The target is the GAIN-B domain of rat adhesion G protein-coupled receptor L3. The site is a patch of β-strands and neighbouring loops, approached by a 126-residue nanobody through its CDR2 and CDR3.

Target sequence: DIVRENTDNIQLEVARLSTEGNLEDLKFPENTGHGSTIQLSANTLKQNGRNGEIRVAFVLYNNLGPYLSTENASMKLGTEAMSTNHSVIVNSPVITAAINKEFSNKVYLADPVVFTVKHIKQSEENFNPNCSFWSYSKRTMTGYWSTQGCRLLTTNKTHTTCSCNHLTNFAVLMAHVEVK

Starting nanobody sequence: QVQLVESGGGLVQAGDSLRLSCAASGRTLSKYSMGWFRQALGKEREFVAVILAYFGNTYYTDSVKGRFTISRDNAKNTVYLQMNSLKPEDTAVYYCARDNPDSRRPITTPDGMAYWGQGTQVTVSS

This is the structural model for those sequences.
């Protein structure tokens, strides 16, 4: 079964898939005319199945970034992002893939997840793209952006592609300066 | 360790096609991103094409889009660069490279790569 919801702010797909037959790699959203995607390998799906099936949720949040603090992100982005002329921005949608699993907060990724996101600001003043995820602790009610376990693969003026060895809420953060 | 051997270079005329091959020893190529870079005389080594690990997404520098195609054959542990509609500006030594997963640099830069072949010369005459 597949459930889809699309609004100006959110693209959502939720699927229940059998792991007992042929599984193929997933690319979400399947109708990708506008540039942000996330891919999960069939191996990852098979290794996280329960009772011969797996539940997968994909969410693309077009407008979530401004509501997630970039405090402390500069320490993760390196010293060039700390220039007095720079701000650190969330320069992409937040893209998420999730796999329902019993009690475990950990999802085993047989292969890294790969995501591509379209930049929000398409300015040449954007630099130092960082493949990031929102790290949140329910115990302390705090979160921050981290790059641990993520790798920058490619970037250009409009899109950045990343791989990560875990499955969370991803975005690309950038340093941004206004050119005068 | 990993050894990368390029072949298929040569002298051709503008408009011709050429296919480069990069044979790898040791490790399965599908687990690593692989790329082609080129270095013209007196210039820095520049990105040409890359094929990503696992899913096989491909990316190209703007000047070769539509003309060059990177592919790989995992059974032969080989990466290819099909170069069509060659131009004199494509003249360079072409290098095959395998990504450095520990690098913080993009795989579209030389610093993002861990292993390099010795290169094969491609010369395109007018």
């Amino acid at each position: 079964d597949i459930v889809r919801e699309n609004t100006d702010n959110i693209q959502l797909e939720v699927a229940r898939l059998s792991t007992e037959g042929n599984l193929e790699d997933l690319k979400f959203p399947e109708n990708t005319g506008h540039g942000s995607t996330i891919q999960l390998s069939a191996n990852t799906l098979k290794q996280n199945g329960r009772n011969g099936e797996i539940r997968v949720a994909f969410v693309l949040y077009n407008n979530l970034g401004p509501y997630l603090s970039t405090e402390n992100a500069s320490m993760k982005l390196g010293t060039e992002a700390m220039s007095t002329n720079h701000s650190v921005i969330v320069n992409s949608p937040v893209i998420t893939a999730a796999i329902n699993k019993e009690f475990s907060n950990k999802v085993y990724l047989a292969d890294p997840v790969v995501f591509t996101v379209k930049h929000i600001k398409q300015s040449e003043e954007n630099f130092n793209p960082n493949c990031s995820f929102w790290s949140y602790s329910k115990r302390t009610m705090t979160g921050y952006w981290s790059t641990q376990g993520c790798r920058l693969l490619t970037t250009n003026k409009t899109h950045t592609t990343c791989s990560c060895n875990h499955l969370t809420n991803f975005a690309v953060l950038m340093a941004h300066v206004e050119v005068k | 360790q990993v050894q990368l051997v390029e072949s298929g270079g040569g002298l051709v005329q503008a408009g011709d096609s050429l296919r480069l091959s990069c044979a790898a020893s040791g490790r399965t190529l599908s687990k690593y991103s692989m790329g082609w870079f080129r270095q013209a005389l007196g210039k820095e080594r520049e990105f040409v094409a890359v094929i990503l690990a696992y899913f096989g997404n491909t990316y190209y520098t703007d000047s070769v889009k539509g003309r060059f195609t990177i592919s790989r054959d995992n059974a032969k542990n080989t990466v290819y660069l099909q170069m069509n509609s060659l131009k004199p500006e494509d003249t360079a030594v072409y290098y095959c490279a395998r990504d450095n997963p520990d690098s913080r640099r993009p795989i579209t830069t030389p610093d993002g790569m861990a292993y390099w072949g010795q290169g094969t010369q491609v010369t395109v005459s007018s």

Residues are numbered sequentially along each chain, not by an antibody convention. All structures and effects are computed rather than measured, with each outcome drawn from a comparison of predicted interfaces.

In the starting model, binder Tyr54 lies against target Asp111 and Pro112, and binder Phe55 sits among target Asp25, Gln39, Leu40, Ser41 and Val114. CDR3 runs along the target strand from Arg151 to Thr154, making several backbone hydrogen bonds. Substitutions always refer to the binder. Each mutant is built on the running best, initially the starting design, and compared with it.

## Mutant 1

Checked in silico, p.Gly112Ile looks neutral for binding. The backbone of binder Gly112, in CDR3, forms a hydrogen bond with target Arg151, whereas the isoleucine only grazes that residue. The added hydrophobic bulk finds no substantial packing, and the lost bond carries no evident net cost. The starting design remains the running best.

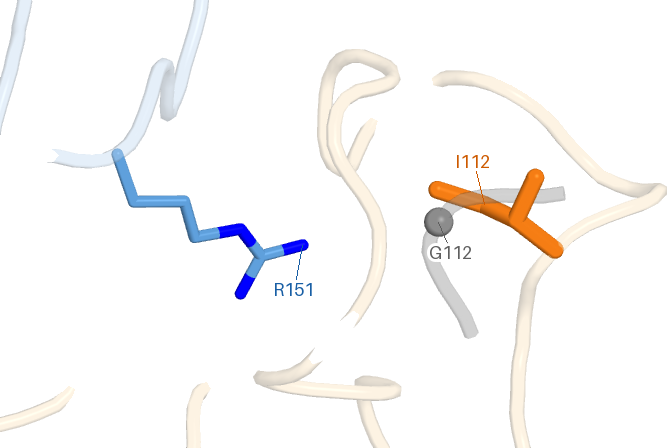
Close-up of p.Gly112Ile beside target Arg151, with the old side chain in gray, the new one in orange and target residues in blue. Each close-up shows one of several predicted models, with close polar atoms joined by dashes; a bond that most other predictions lack is treated as absent in the text.

## Mutant 2

Upon substitution with p.Tyr54Trp, p.Pro106Phe and p.Ile107Phe, the complex is predicted to form far less readily. Before the change, binder Tyr54 rests on target Asp111 and Pro112, and binder Pro106 on target Leu152. Binder Ile107 packs against target Leu153 and Thr154 and shares a backbone-to-backbone hydrogen bond with Leu153.

The mutant cannot be placed reliably on the target, so its contacts are unknown. Three larger aromatic side chains may crowd the interface, and losing the proline may loosen CDR3, but no single substitution can be blamed. None is kept.

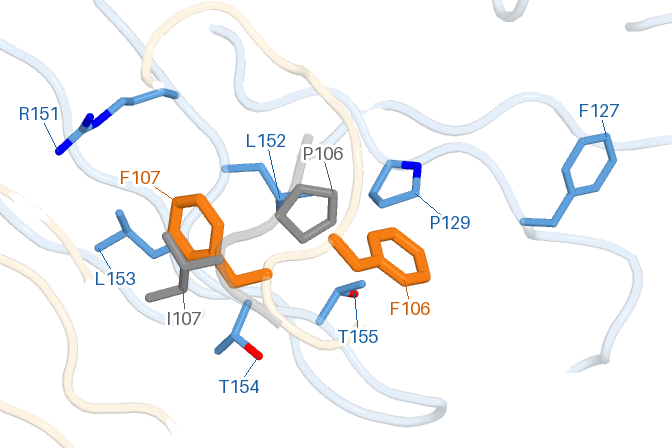
Close-up of p.Pro106Phe and p.Ile107Phe, with target residues including Arg151, Leu152, Leu153 and Thr154.

## Mutant 3

With p.Gly112Pro, the binder is expected to bind the target more avidly. Like isoleucine, proline at this position gives up the backbone hydrogen bond to target Arg151 and retains only a marginal contact, so the contacts do not explain the gain. Proline restricts backbone rotation much more than either glycine or isoleucine, and it may help hold CDR3 in a shape suited to the target. This mutant becomes the running best.

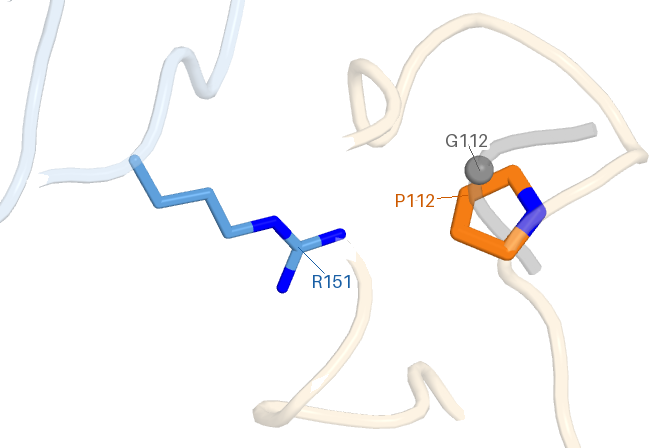
Close-up of p.Gly112Pro beside target Arg151.

## Mutant 4

The binder bearing p.Phe55Val is predicted to engage the target far less tightly than the running best does. Binder Phe55, in CDR2, touches target Asp25, Gln39, Leu40, Ser41 and Val114; with valine, the model finds no dependable binding arrangement. Valine is still hydrophobic but is short and branched, and it probably cannot span the surface covered by the flat phenyl ring. Phe55 is retained.

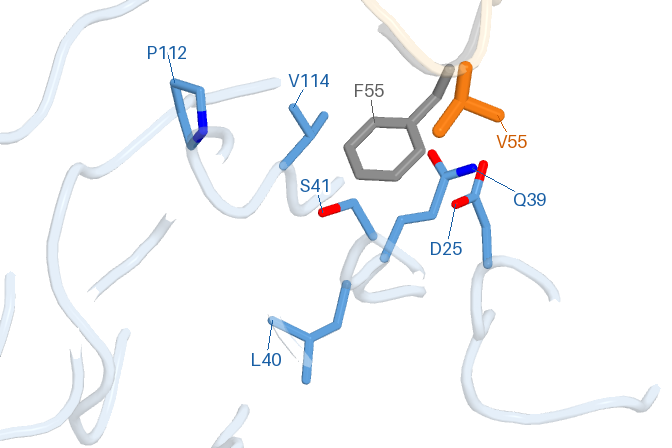
Close-up of p.Phe55Val laid onto the earlier design's pose, with target Asp25, Gln39, Leu40, Ser41, Pro112 and Val114.

## Mutant 5

Carrying p.Arg105Tyr, the modelled complex appears more stable than the running best. Binder residue 105, in CDR3, hydrogen-bonds to target Arg151 through its backbone both before and after, and the tyrosine ring adds no contact. One possible explanation is that removing a positive charge from this loop eases its approach to the positively charged Arg151, although the contacts do not show this directly. The substitution joins p.Gly112Pro in the running best.

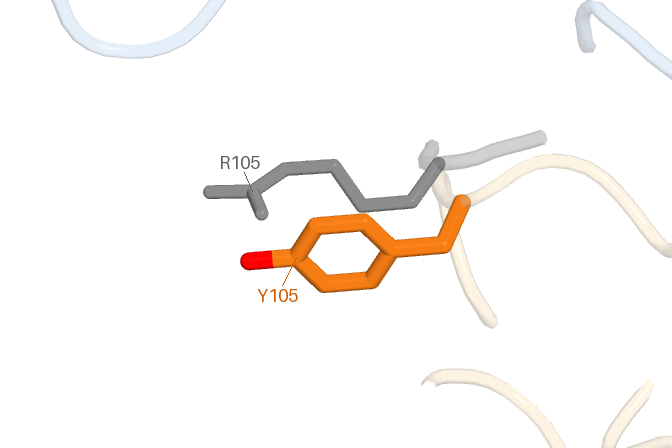
Close-up of p.Arg105Tyr, with no target residue near enough to be drawn.

## Mutant 6

The predicted affinity of the p.Pro101Gln, p.Ser103Thr and p.Ile107Val mutant comes out far behind that of the running best. All three positions are in CDR3. Binder Pro101 brushes target Arg151, binder Ser103 makes a backbone hydrogen bond to it, and binder Ile107 both packs against target Leu153 and pairs with its backbone.

No trustworthy pose emerges for the mutant. Two of the changes are conservative, but freeing a proline, adding a branch and shortening a packing side chain could together disturb the fit of the loop. Their effects cannot be separated, and all are discarded.

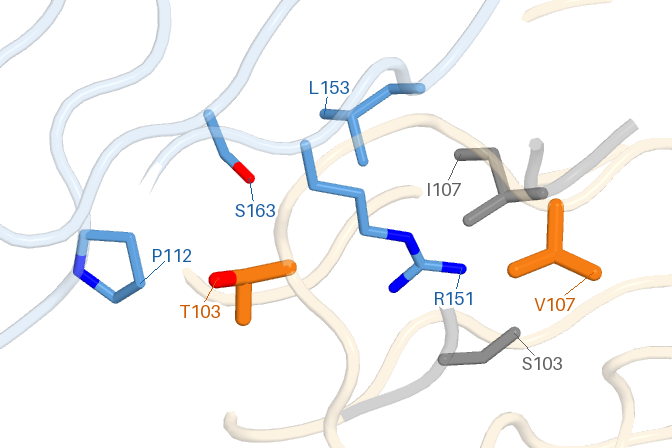
Close-up of p.Ser103Thr and p.Ile107Val laid onto the earlier design's pose, with target Pro112, Arg151, Leu153 and Ser163.

## Mutant 7

Assessed in silico, p.Ser33Pro looks like a large setback for binding. Binder residue 33, in CDR1, has no consistent target contact as either serine or proline. Elsewhere, binder Ile107 gains packing against target Thr154, while binder Tyr59 loses a hydrogen bond that it makes to target Thr161 in the running best.

These small shifts hardly account for the size of the effect. Proline lacks a backbone amide hydrogen and may distort the structure that supports the binding loops. Ser33 is retained.

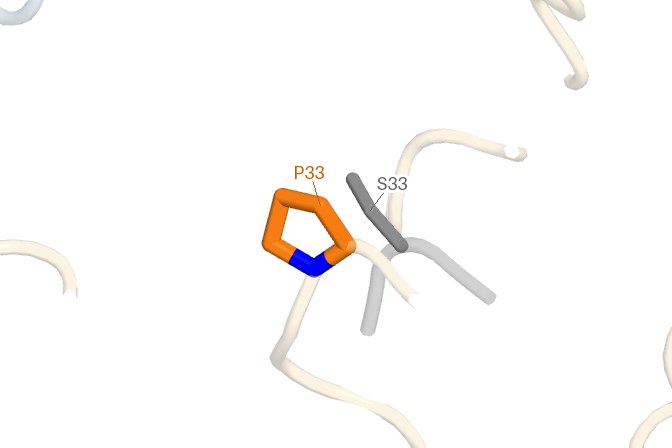
Close-up of p.Ser33Pro, with no target residue within drawing range.

## Mutant 8

Upon introduction of p.Tyr54Leu, p.Phe55Asp and p.Pro106Met, the complex is predicted to form far less readily. The substitutions remove both CDR2 rings, which cover the target surface around Pro112 and Val114, along with the proline that rests on target Leu152. The position of the mutant on the target is too uncertain to assign new contacts.

An aspartate at binder position 55 would put a negative charge near target Asp25 and the hydrophobic Leu40 and Val114. That is a plausible liability, though the other two changes may also contribute. The running best is unchanged.

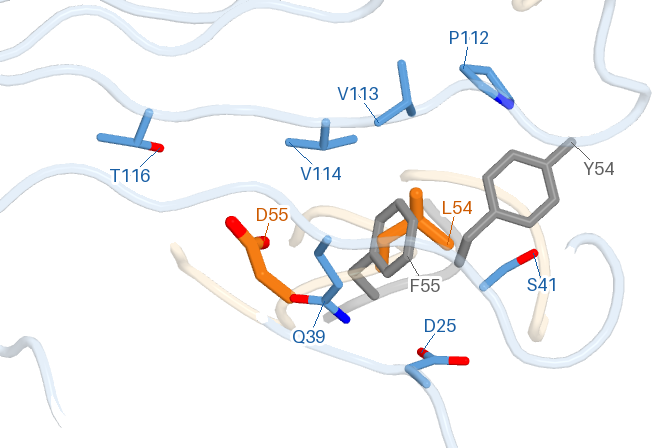
Close-up of p.Phe55Asp and p.Tyr54Leu, with target residues including Asp25, Gln39, Ser41, Pro112 and Val114.

## Mutant 9

With p.Gly56Ser, the binder is expected to bind about as avidly as before. Binder residue 56 follows Phe55 in CDR2 but makes no steady target contact in either form. Binder Tyr54 gains packing against target Val114, and binder Tyr59 loses its hydrogen bond to target Thr161. The loop seems to accommodate a small side chain here with only minor adjustment. The substitution is not adopted at this step.

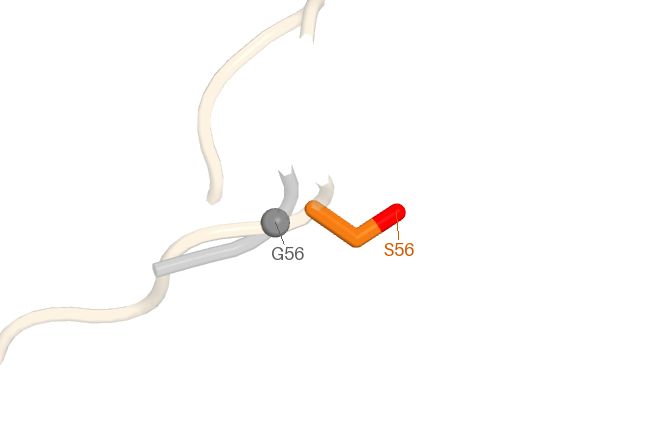
Close-up of p.Gly56Ser, with no target residue close enough to appear.

## Mutant 10

The binder bearing p.Asp111Glu is predicted to engage the target about as tightly as the running best does. Neither aspartate nor glutamate at this CDR3 position holds a contact with the target. The change preserves the negative charge and adds only one methylene group, consistent with its lack of effect. The running best stays as it is.

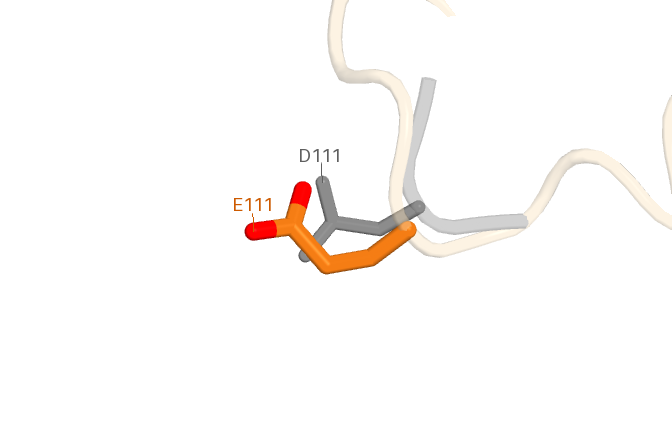
Close-up of p.Asp111Glu in the binder, with no target residue near enough to be drawn.

## Mutant 11

Carrying p.Ser103Lys, the modelled complex appears less stable than the running best. The backbone hydrogen bond from binder residue 103 to target Arg151 survives, so the loss is not explained by a broken contact. Lysine brings a long, positively charged side chain into the neighbourhood of that arginine, and repulsion is a reasonable inference. This would agree with the predicted benefit of removing binder Arg105. Ser103 is retained.

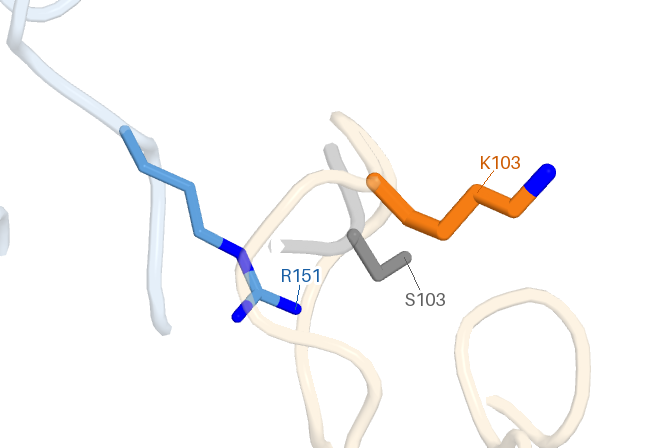
Close-up of p.Ser103Lys beside target Arg151.

## Mutant 12

The computed affinity of the p.Asn57Thr mutant falls behind that of the running best. Binder Asn57, in CDR2, hydrogen-bonds to target Gln39, whereas threonine has no lasting target contact. Its hydroxyl, on a shorter and branched side chain, probably cannot stand in for the asparagine amide.

The change also spreads to neighbouring binder residues. Leu52 loses its packing against target Leu153, and Tyr59 loses both its hydrogen bond and its packing with target Thr161. New packing between binder Tyr54 and target Val114 does not appear to compensate, and Asn57 is kept.

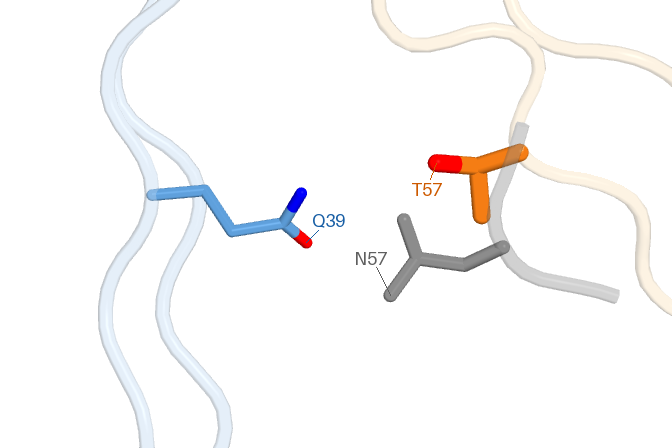
Close-up of p.Asn57Thr beside target Gln39.

## Mutant 13

Checked in silico, the combination of p.Tyr54Arg, p.Phe55Asn and p.Asn100Asp looks much worse for binding. In the running best, binder Tyr54 and Phe55 provide broad aromatic packing, while binder Asn100 only skims target Arg151. The mutant yields no credible docked arrangement.

In principle, the new arginine could pair with target Asp111 and the new aspartate with target Arg151. Any such benefit seems to be outweighed, perhaps by the loss of both rings, but the individual effects are unresolved. None of the three is carried forward.

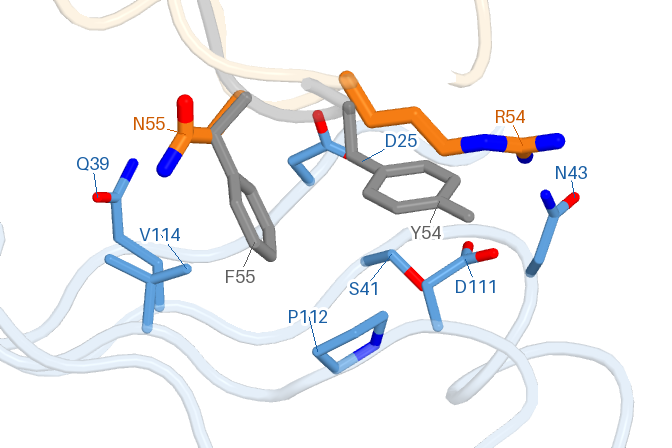
Close-up of p.Phe55Asn and p.Tyr54Arg laid onto the earlier design's pose, with target residues including Asp25, Gln39, Asp111, Pro112 and Val114.

## Mutant 14

Upon substitution with p.Gly56Ser, p.Asp111Glu and p.Ala114Asp, the complex is predicted to form more readily. None of these binder positions contacts the target consistently, before or after. The only contact change is the loss of the hydrogen bond between binder Tyr59 and target Thr161, which does not explain a gain.

The first two substitutions are each neutral alone, but p.Ala114Asp is not tested separately, so the benefit could come from it or from the combination. Extra negative charge in CDR3 might suit the region around target Arg151. All three enter the running best.

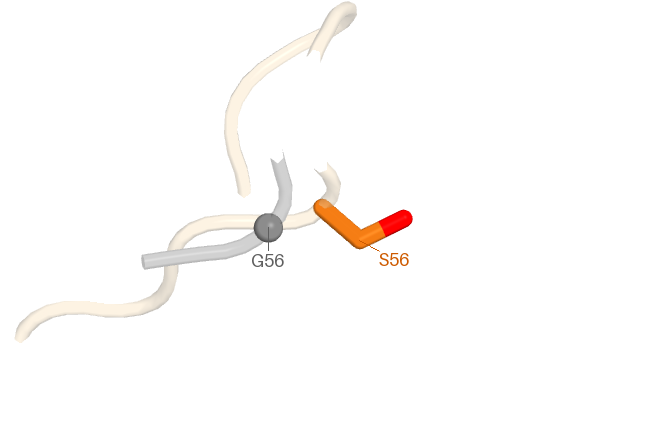
Close-up of p.Gly56Ser in the triple mutant, with no target residue within drawing range.

## Mutant 15

With p.Tyr54Trp, p.Tyr59Trp and p.Thr108Pro, the binder is expected to bind the target less avidly. At binder position 54, tryptophan keeps the packing against target Asp111, Pro112 and Val114 and also reaches Ser163. At binder position 59, it keeps target Thr154 but exchanges Thr161 for Thr155, Asn156 and His159. Binder Pro108 packs against target Thr154, where threonine only grazes Leu153 and Thr154.

The contacts broaden without improving the prediction. Large rings on mostly polar residues may gain little, or the proline may strain CDR3; this mutant cannot distinguish these possibilities. It is set aside.

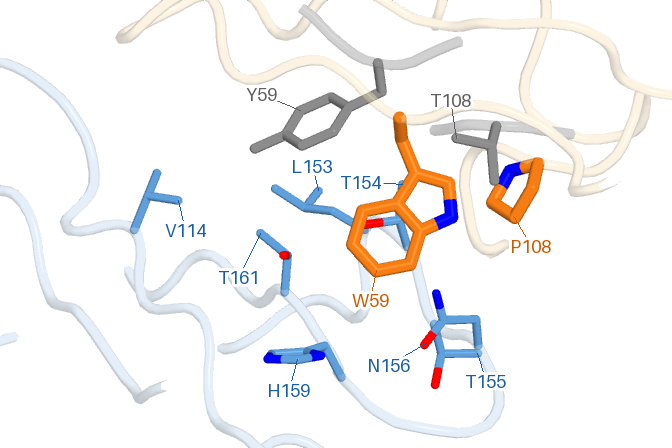
Close-up of p.Tyr59Trp and p.Thr108Pro, with target residues including Leu153, Thr154, Thr155, Asn156, His159 and Thr161.

## Mutant 16

The binder bearing p.Phe55Gly, p.Pro101Asn and p.Arg104Met is predicted to engage the target far less tightly than the running best does. Glycine removes the ring that spans target Leu40, Val114 and their neighbours. Asparagine replaces a proline at the edge of target Arg151, and methionine removes a positive charge that lies close to target Lys76.

The model cannot settle on a pose, so any relief of that repulsion remains unknown. Given the result with valine, losing Phe55 could be sufficient to explain the outcome, although the CDR3 changes may add to it. None is kept.

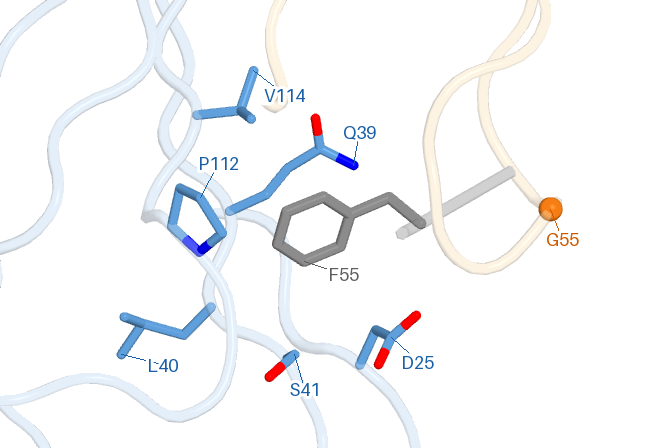
Close-up of p.Phe55Gly laid onto the earlier design's pose, with target Asp25, Gln39, Leu40, Ser41, Pro112 and Val114.

## Mutant 17

Carrying p.Phe55Trp, the modelled complex appears far less stable than the running best. The larger ring keeps target Gln39, Leu40, Ser41 and Val114, loses Asp25, and extends to Asp111, Pro112 and Val113. Binder Asn57 loses its hydrogen bond to target Gln39. Meanwhile, binder Tyr59 gains packing against target Leu153, and binder Ile107 gains a backbone-to-backbone hydrogen bond with target Leu152.

Changes across both loops suggest that the binder shifts to accommodate the indole. Since valine also fares poorly, this position probably requires a particular size and shape as well as hydrophobicity. Phe55 is retained.

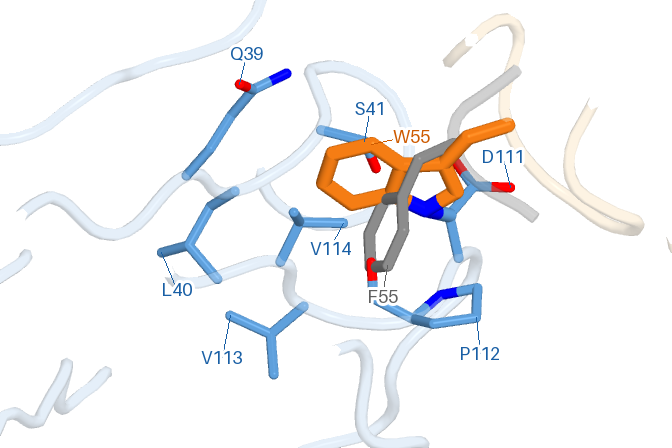
Close-up of p.Phe55Trp with the old binder laid onto the new pose, showing target Gln39, Leu40, Ser41, Asp111, Pro112, Val113 and Val114.

## Final design and target preferences

The best design overall is mutant 14, which carries p.Gly56Ser, p.Arg105Tyr, p.Asp111Glu, p.Gly112Pro and p.Ala114Asp. Its predicted binding is far better than that of the starting design, and its interface is modelled with confidence.

Final nanobody sequence: QVQLVESGGGLVQAGDSLRLSCAASGRTLSKYSMGWFRQALGKEREFVAVILAYFSNTYYTDSVKGRFTISRDNAKNTVYLQMNSLKPEDTAVYYCARDNPDSRYPITTPEPMDYWGQGTQVTVSS

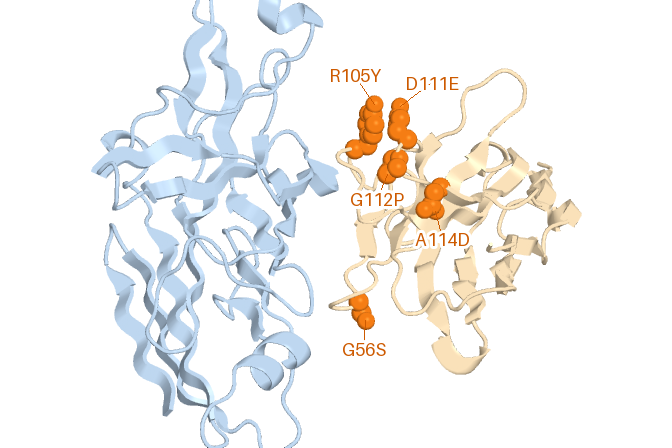
The whole final complex, with the target in pale blue, the binder in pale orange and the side chains that differ from the start as orange spheres.

In CDR2, the predictions favor phenylalanine at binder position 55, against the target patch around Leu40 and Val114, and asparagine at 57, whose amide can bond to target Gln39. The binder's flanking residues supply further packing: Leu52 against target Leu153, Tyr54 against target Asp111, Pro112 and Val114, and Tyr59 against target Thr154 and Thr161. The two tyrosines are replaced only alongside other changes, so their requirements are less certain.

In CDR3, the predictions favor a backbone that follows the target strand, with compact hydrophobic side chains at binder Pro106 and Ile107 resting on target Leu152 and Leu153, although neither position is tested alone. Target Arg151 takes backbone hydrogen bonds from binder Ser103 and Tyr105 and, in the final model, a salt bridge from binder Asp99. Uncharged residues at binder positions 103 and 105 and proline at 112 are preferred, and added negative charge in the loop may help. Binder Arg104 remains near the like-charged target Lys76, at unknown cost.

The predictions disfavor shrinking or enlarging binder Phe55, giving up the Asn57 hydrogen bond, placing proline at binder position 33 and adding positive charge near target Arg151. They also give no support to adding bulk simply to touch more of the target: every predicted gain comes from substitutions that make no new contact of their own.